Nanobody variants against the ribosomal silencing factor RsfS

The target is RsfS from Halobacteroidaceae, a member of a protein family that keeps the ribosomal subunits from joining. Its site combines hydrophobic side chains on strands and helices with charged residues and neighboring loops.

Target sequence: MELGDVETNKLAKKIASAAAKKAEDLLVLDMREITTLADYFIICSGSSTPHVRAILNAIGDDLEEEVRPVRKEGTDNNRWIVLDYADVIVHIFHQEEREHYNLEKLWGDAKEVSWQDL

Starting nanobody: EVQLVESGGGLVQPGGSLRLSCAASGVTFSNYIMGWFRQAPGKGREFVATHIYLDGKDRTNYADSVKGRFTISRDNAGNSVYLQMNSLRAEDTAVYYCLFTQIDEERAIPKPPYWGQGTQVTVSS

Here is the predicted structure of the unmutated complex.
Amino acid sequence: MELGDVETNKLAKKIASAAAKKAEDLLVLDMREITTLADYFIICSGSSTPHVRAILNAIGDDLEEEVRPVRKEGTDNNRWIVLDYADVIVHIFHQEEREHYNLEKLWGDAKEVSWQDL
Amino acid sequence: EVQLVESGGGLVQPGGSLRLSCAASGVTFSNYIMGWFRQAPGKGREFVATHIYLDGKDRTNYADSVKGRFTISRDNAGNSVYLQMNSLRAEDTAVYYCLFTQIDEERAIPKPPYWGQGTQVTVSS
């Protein structure tokens, strides 16, 4: 395990832990055998657009003093928010959009990981 | 500007075969997901099959319910994807939708997908 892998795993665990405070159906996919462009996807859901916003805020409250995303997308309508933490990509879906896209099924070869063990 | 046109649907008896086509225009084929979902009356859209091109590699994925019966493929020269459907069953009856999405080259983030208008497949004796 390289030193950079340890830092990425700690980041993914911290983000997943923060999201888990409010999110539904939280899932972490190991993307490292799929692509070189990202190590982990963290995918989770809120039952309403205010719930999606609350998940975003929970992550921000726990993380922004230590690390900030390099970009955010989708905050204008809160139906699919993407937080780009470089090697860790966070997807916060309204549950209707999650069901519609089936993002995790699109990457059927990606392995689900237990974020608690990172 | 992006257009997806499905074709090849129709009425077929159980055990029969159909080949669906999806022609894409206005897209860039540099990192993408292209594939098929279906929707039966009164149900939500259900994943069927995808072809993913990312990092110079091709990947295919199938729903468990269609593995071994359906094959997704892509035209090497064109901007089309195909779904060969064999050993069709009544439960395969649905509107089949083609999907296309670009994958962000920096982070492997899929963009919101484009959908076709759908083509009806009916499996009935």
């Amino acid at each position: 395990m390289e030193l950079g892998d340890v830092e990425t795993n700690k980041l993914a665990k911290k983000i997943a832990s923060a999201a888990a405070k409010k999110a539904e159906d939280l899932l972490v996919l190991d993307m490292r055998e799929i692509t070189t462009l990202a190590d982990y996807f963290i995918i989770c859901s809120g039952s309403s657009t205010p719930h999606v916003r609350a998940i975003l805020n929970a992550i921000g409250d726990d993380l922004e003093e230590e690390v900030r995303p390099v970009r955010k997308e989708g905050t204008d309508n809160n139906r699919w928010i993407v937080l780009d933490y470089a090697d860790v990509i966070v997807h916060i879906f309204h549950q209707e959009e999650r069901e519609h896209y089936n993002l995790e099924k699109l990457w059927g070869d990606a392995k689900e990981v237990s974020w608690q063990d990172l | 500007e992006v257009q997806l046109v499905e074709s090849g649907g129709g009425l077929v008896q159980p055990g029969g075969s159909l080949r669906l086509s999806c022609a894409a225009s206005g897209v860039t084929f540099s990192n993408y997901i292209m594939g098929w979902f279906r929707q039966a009356p009164g149900k939500g859209r259900e994943f069927v099959a995808t072809h993913i091109y990312l990092d110079g590699k091709d990947r295919t994925n199938y729903a468990d319910s269609v593995k071994g019966r359906f094959t997704i493929s892509r035209d090497n020269a064109g901007n089309s994807v195909y779904l060969q459907m064999n050993s069709l069953r009544a439960e395969d009856t649905a509107v089949y939708y083609c999907l296309f999405t670009q994958i962000d080259e920096e982070r492997a983030i899929p963009k919101p997908p484009y959908w076709g208008q759908g083509t009806q497949v009916t499996v009935s004796s």

Nothing here was measured: all structures and binding effects are computed predictions. Numbering is sequential along each chain and follows no antibody scheme. Mutations are always in the nanobody, and each variant is compared with the template, the best design up to that point.

When Asp55Gly + Pro110Ala is applied, predicted binding weakens sharply. In the starting design, CDR2 Asp55 hydrogen-bonds to target Thr35 and the Thr36 backbone, while CDR3 Pro110 rests against target Leu103 and Trp107. The variant has no reliable placement, perhaps because both mutations remove contact surface and loosen their loops.

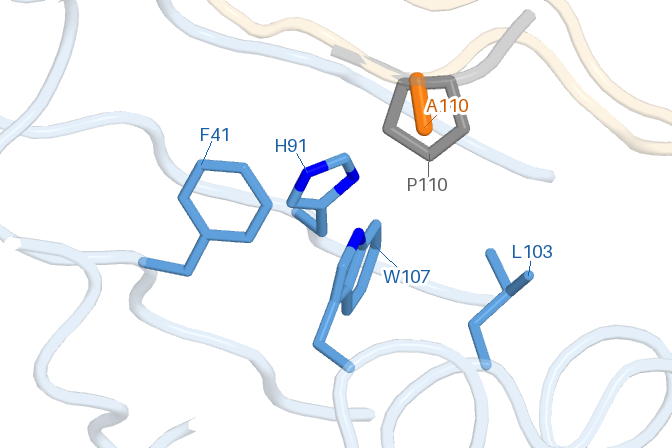
Pro110Ala near target Phe41, His91, Leu103 and Trp107, with the old side chain gray, the new one orange and target residues blue. These views use one predicted model apiece and draw its polar contacts as dashes; the text goes by what most predictions agree on, which may be fewer bonds.

For Thr50Tyr + Arg107Tyr, modelled binding worsens. Thr50 in CDR2 only grazes target Leu106, whereas Arg107 in CDR3 forms a salt bridge with target Asp84 and lies against Ala86 and Ile89. The tyrosines may be too bulky here, but the variant's position is too uncertain to tell.

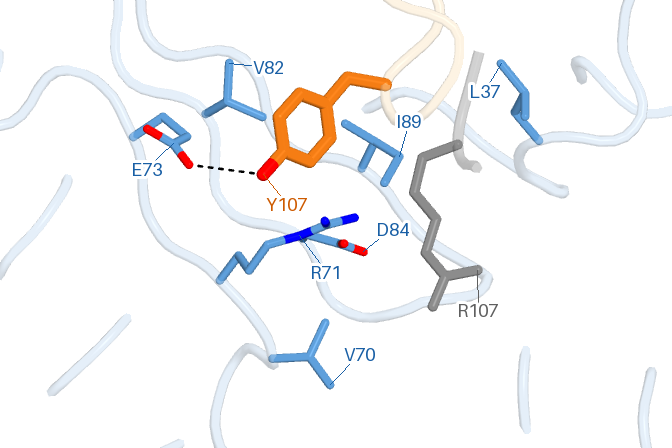
Arg107Tyr near target Arg71, Asp84 and Ile89.

Leu54Tyr + Asp104Tyr is expected to make a much looser binder. In the template, CDR2 Leu54 sits against target Thr35 and Trp107, and CDR3 Asp104 pairs with target Arg71, though close to the like-charged Glu73. No dependable complex emerges; crowding and the lost charge pair are both possible causes.

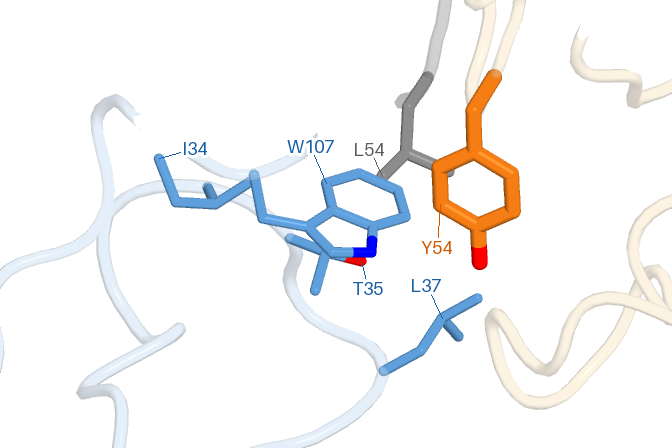
Leu54Tyr near target Ile34, Thr35 and Trp107.

Ile52Arg + Arg107Ser is predicted to favor complex formation. In CDR2, Arg52 keeps isoleucine's contact with target Trp107 and adds a salt bridge to target Asp109, suiting a spot where an aromatic ring adjoins an acid. Ser107 gives up arginine's packing and salt bridge but hydrogen-bonds to target Arg71. Arg59 loses contact with target Glu33 and Ile34, and Ala108 with target Thr35. The variant becomes the template, with neither mutation's share isolated.

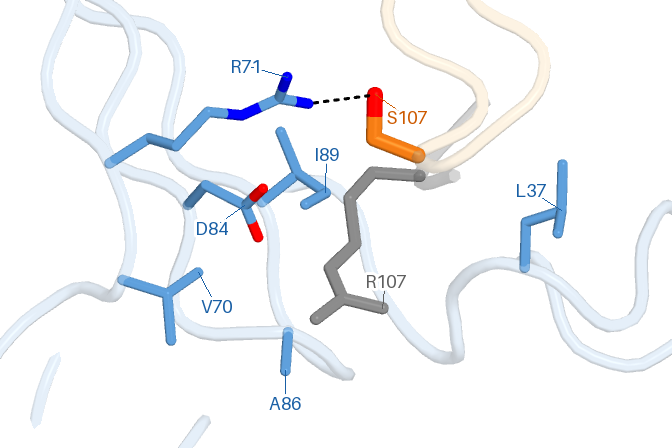
Arg107Ser near target Arg71, Asp84 and Ile89.

When Asp55Val + Pro112Trp is applied, binding should weaken in the model. Valine cannot replace aspartate's hydrogen bonds to target Thr35 and Thr36, and merely brushes Leu37. In CDR3, Pro112 contacts target Trp80 and Tyr101, whereas the larger tryptophan retains only Trp80.

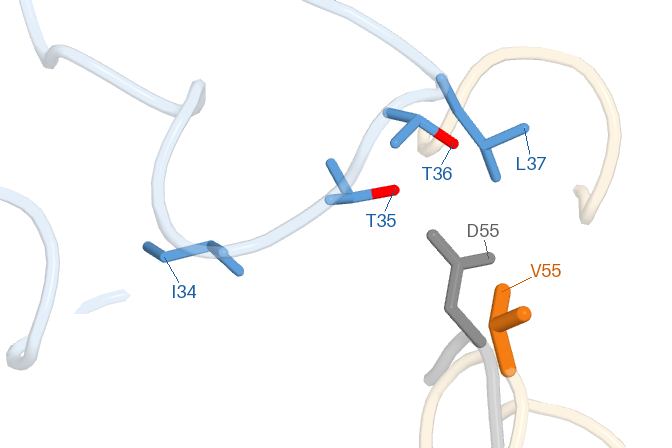
Asp55Val near target Thr35, Thr36 and Leu37.

With Leu54Tyr + Glu105Arg, predicted binding worsens greatly. Glu105 in CDR3 has only marginal contact with target Leu37, and the variant cannot be placed reliably. Tyrosine at 54 again accompanies a large loss, suggesting a poor fit beside target Trp107, although the charge reversal may contribute.

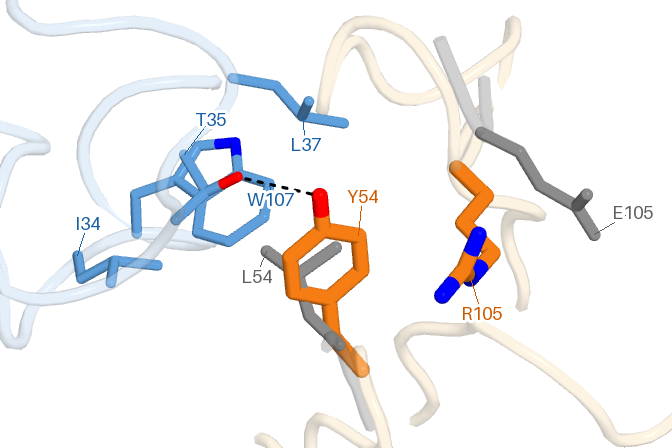
Leu54Tyr + Glu105Arg with target Ile34, Thr35, Leu37 and Trp107.

Asp55Ser + Glu105Gly is expected to give a looser binder. Serine, shorter and uncharged, loses the hydrogen bonds to the target's Thr35 and Thr36, a plausible cause of the decline. Gly105 grazes target Leu37 as glutamate does. Framework Trp115 gains a hydrogen bond and packing with target His100, evidently without compensating.

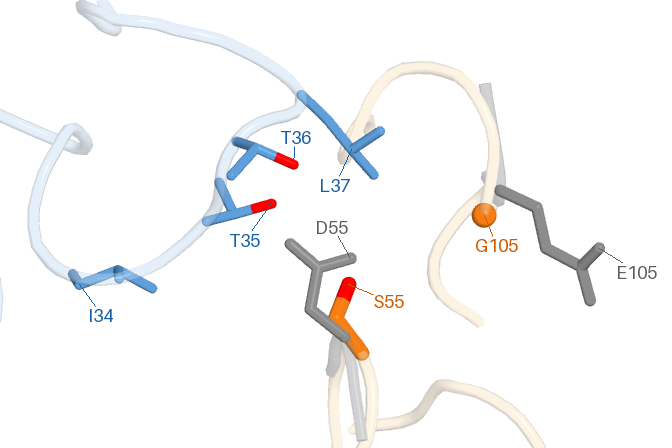
Asp55Ser + Glu105Gly with target Thr35, Thr36 and Leu37.

Arg52Tyr + Asp104Leu disfavors complex formation in the model. Tyr52 lies against target Ile34 and Trp107 and hydrogen-bonds to Asp109, but cannot form a salt bridge. Leu104 likewise forfeits the charge pairing with target Arg71. Thr50 and Arg59 gain contacts, while Pro110 leaves target Leu103. The lost ionic interactions may outweigh the added packing.

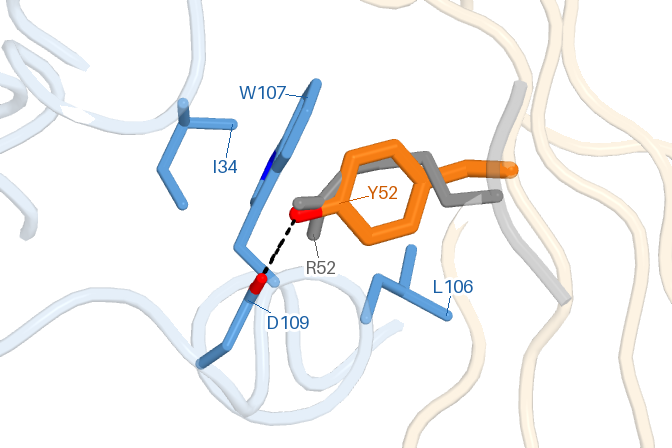
Arg52Tyr near target Ile34, Trp107 and Asp109.

When Arg52Asn + Arg59Pro is applied, predicted binding falls steeply. Both CDR2 arginines form salt bridges with target Asp109 in the template, and neither replacement is charged. Proline may also distort the backbone, though the variant's placement is too uncertain to confirm either explanation.

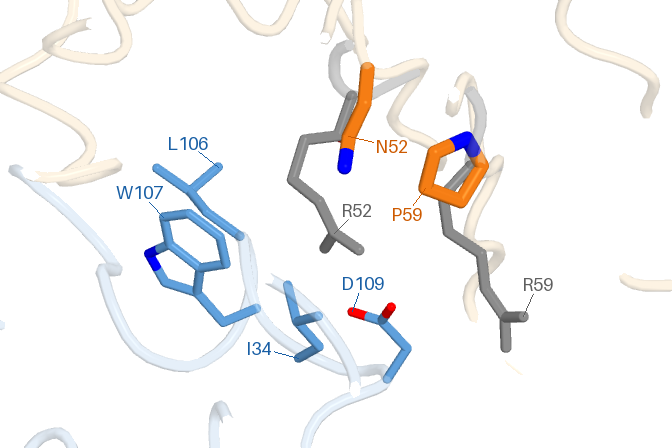
Arg52Asn + Arg59Pro laid onto the template's pose, with target Ile34, Leu106, Trp107 and Asp109.

For Leu54Gly + Ile103Asp, modelled binding is far worse. Leu54 and CDR3 Ile103 both lie against target Trp107 in the template. No credible complex is found, plausibly because glycine uncovers the ring and aspartate brings charge to a nonpolar contact.

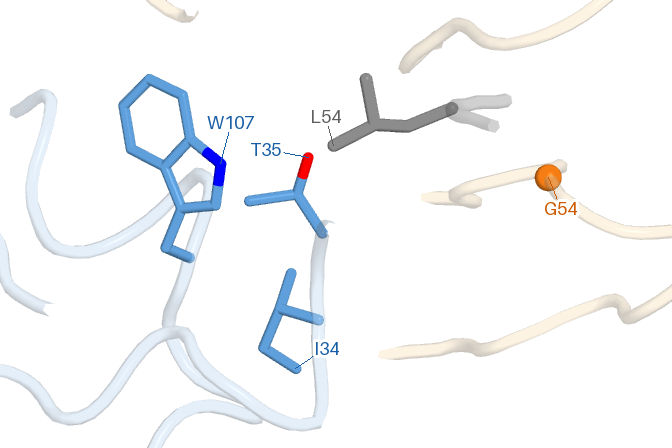
Leu54Gly near target Ile34, Thr35 and Trp107.

Leu99Ile + Ala108Gly, both in CDR3, is expected to make a looser binder. Position 99 loses its faint contact with target Leu106. Alanine's methyl group rests on target Leu37, whereas glycine only skims Leu37, Phe41 and Trp107. Lost packing or greater loop flexibility could be responsible.

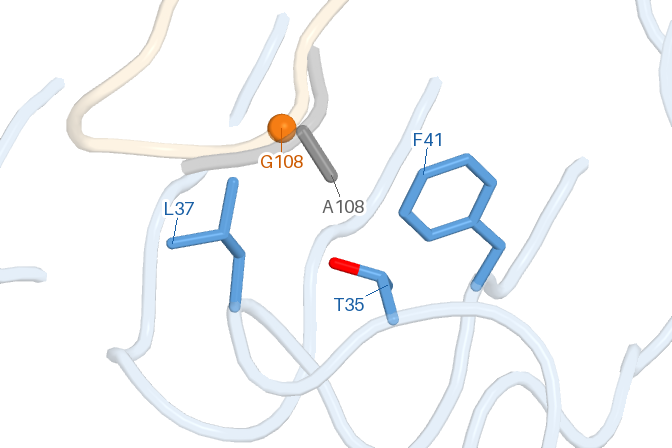
Ala108Gly near target Thr35, Leu37 and Phe41.

Ile109Leu + Pro112Ala is predicted to disfavor complex formation. In CDR3, leucine retains isoleucine's contacts with target Val82 and Ile89. Alanine, however, loses target Tyr101 and scarcely reaches Trp80. The missing proline ring is the more visible loss, although the leucine could also matter.

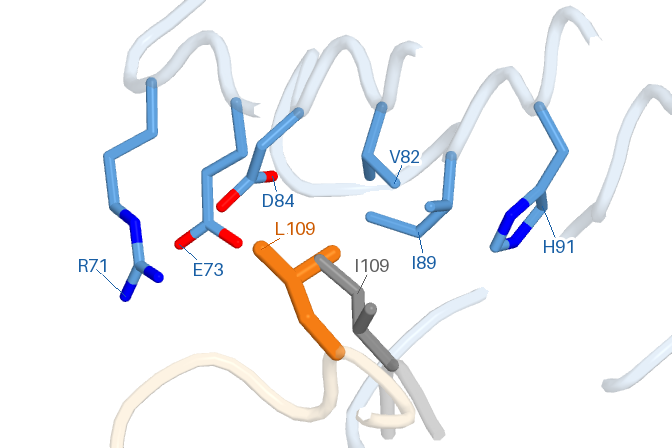
Ile109Leu near target Val82, Ile89 and His91.

When Ser107Asp + Ile109Leu is applied, binding is expected to weaken. Asp107 turns the hydrogen bond with target Arg71 into a salt bridge but sits near target Asp84, where repulsion may offset the gain. Leu109 keeps target Val82 but loses Ile89, and Pro112 slips off target Trp80.

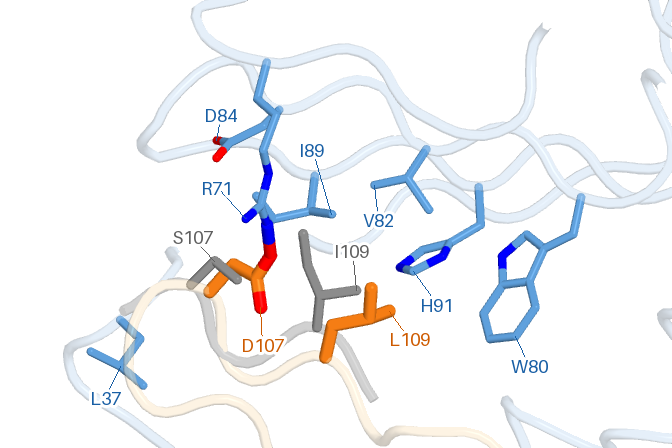
Ser107Asp + Ile109Leu with target Arg71, Trp80, Val82, Asp84 and Ile89.

With Asp55Glu + Lys111Arg, predicted binding improves. The longer glutamate preserves the hydrogen bonds to target Thr35 and Thr36 and adds packing against Thr36. In CDR3, Lys111 only brushes target Trp80, whereas arginine forms a salt bridge with target Glu73. Trp115 gains a hydrogen bond and packing with target His100, while Leu54 loses target Thr35. Either mutation may drive the gain, and both enter the template.

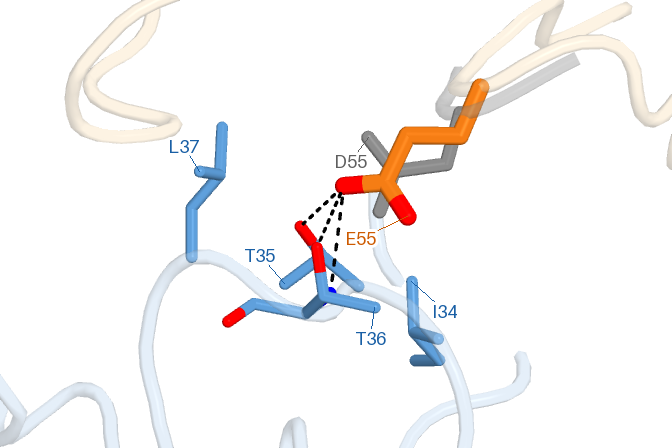
Asp55Glu near target Thr35, Thr36 and Leu37.

Ile33Val + Thr101Val is expected to make a tighter binder. In CDR1, Val33 keeps target Leu106 but gives up Trp107. In CDR3, Val101 replaces threonine's hydroxyl with a methyl group and turns a marginal contact with target Leu106 into nonpolar packing. Arg52 gains a hydrogen bond to that leucine's backbone and Pro110 gains target Trp107, while framework Phe37 loses target Leu106. The pair may seat this hydrophobic patch better, and both are retained.

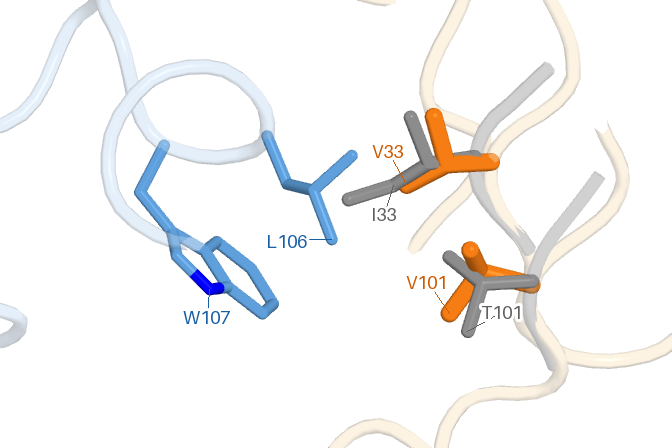
Ile33Val + Thr101Val with target Leu106 and Trp107.

The best design overall carries Ile33Val + Ile52Arg + Asp55Glu + Thr101Val + Arg107Ser + Lys111Arg. Its predicted binding is far better than that of the starting design, and its interface is modelled with confidence.

Final nanobody: EVQLVESGGGLVQPGGSLRLSCAASGVTFSNYVMGWFRQAPGKGREFVATHRYLEGKDRTNYADSVKGRFTISRDNAGNSVYLQMNSLRAEDTAVYYCLFVQIDEESAIPRPPYWGQGTQVTVSS

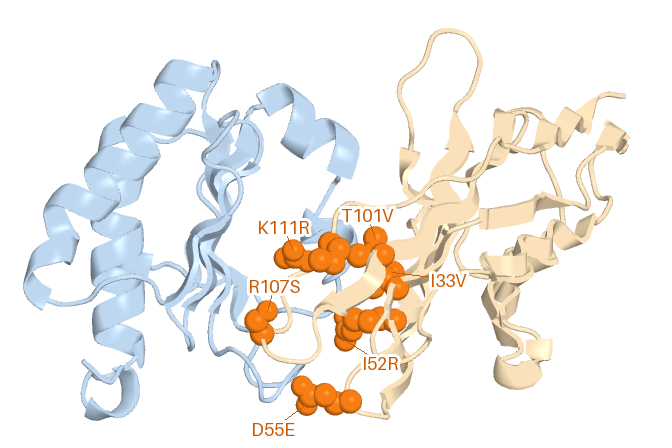
The final complex, with the target pale blue, the nanobody pale orange and side chains that differ from the start as orange spheres.

Because mutations come in pairs, individual preferences remain inferences. The predictions favor aliphatic cover for target Leu106 and Trp107, supplied by the nanobody's Val33, Val101, Leu54 and Ile103. They also favor a compact hydrophobic CDR3 stretch: Ala108 on target Leu37, Ile109 on target Val82 and Ile89, Pro110 on target Phe41, His91, Leu103 and Trp107, and Pro112 on target Trp80 and Tyr101. Around this core, they favor arginines at 52 and 59 for target Asp109, arginine at 111 for target Glu73, a carboxylate at 55 for target Thr35 and Thr36, and a small, neutral hydrogen-bonding residue at 107 for target Arg71. They argue against tyrosine or glycine at 54, uncharged replacements at 52, 55 and 59, replacing prolines 110 and 112, and placing an acid against target Trp107 or beside target Asp84.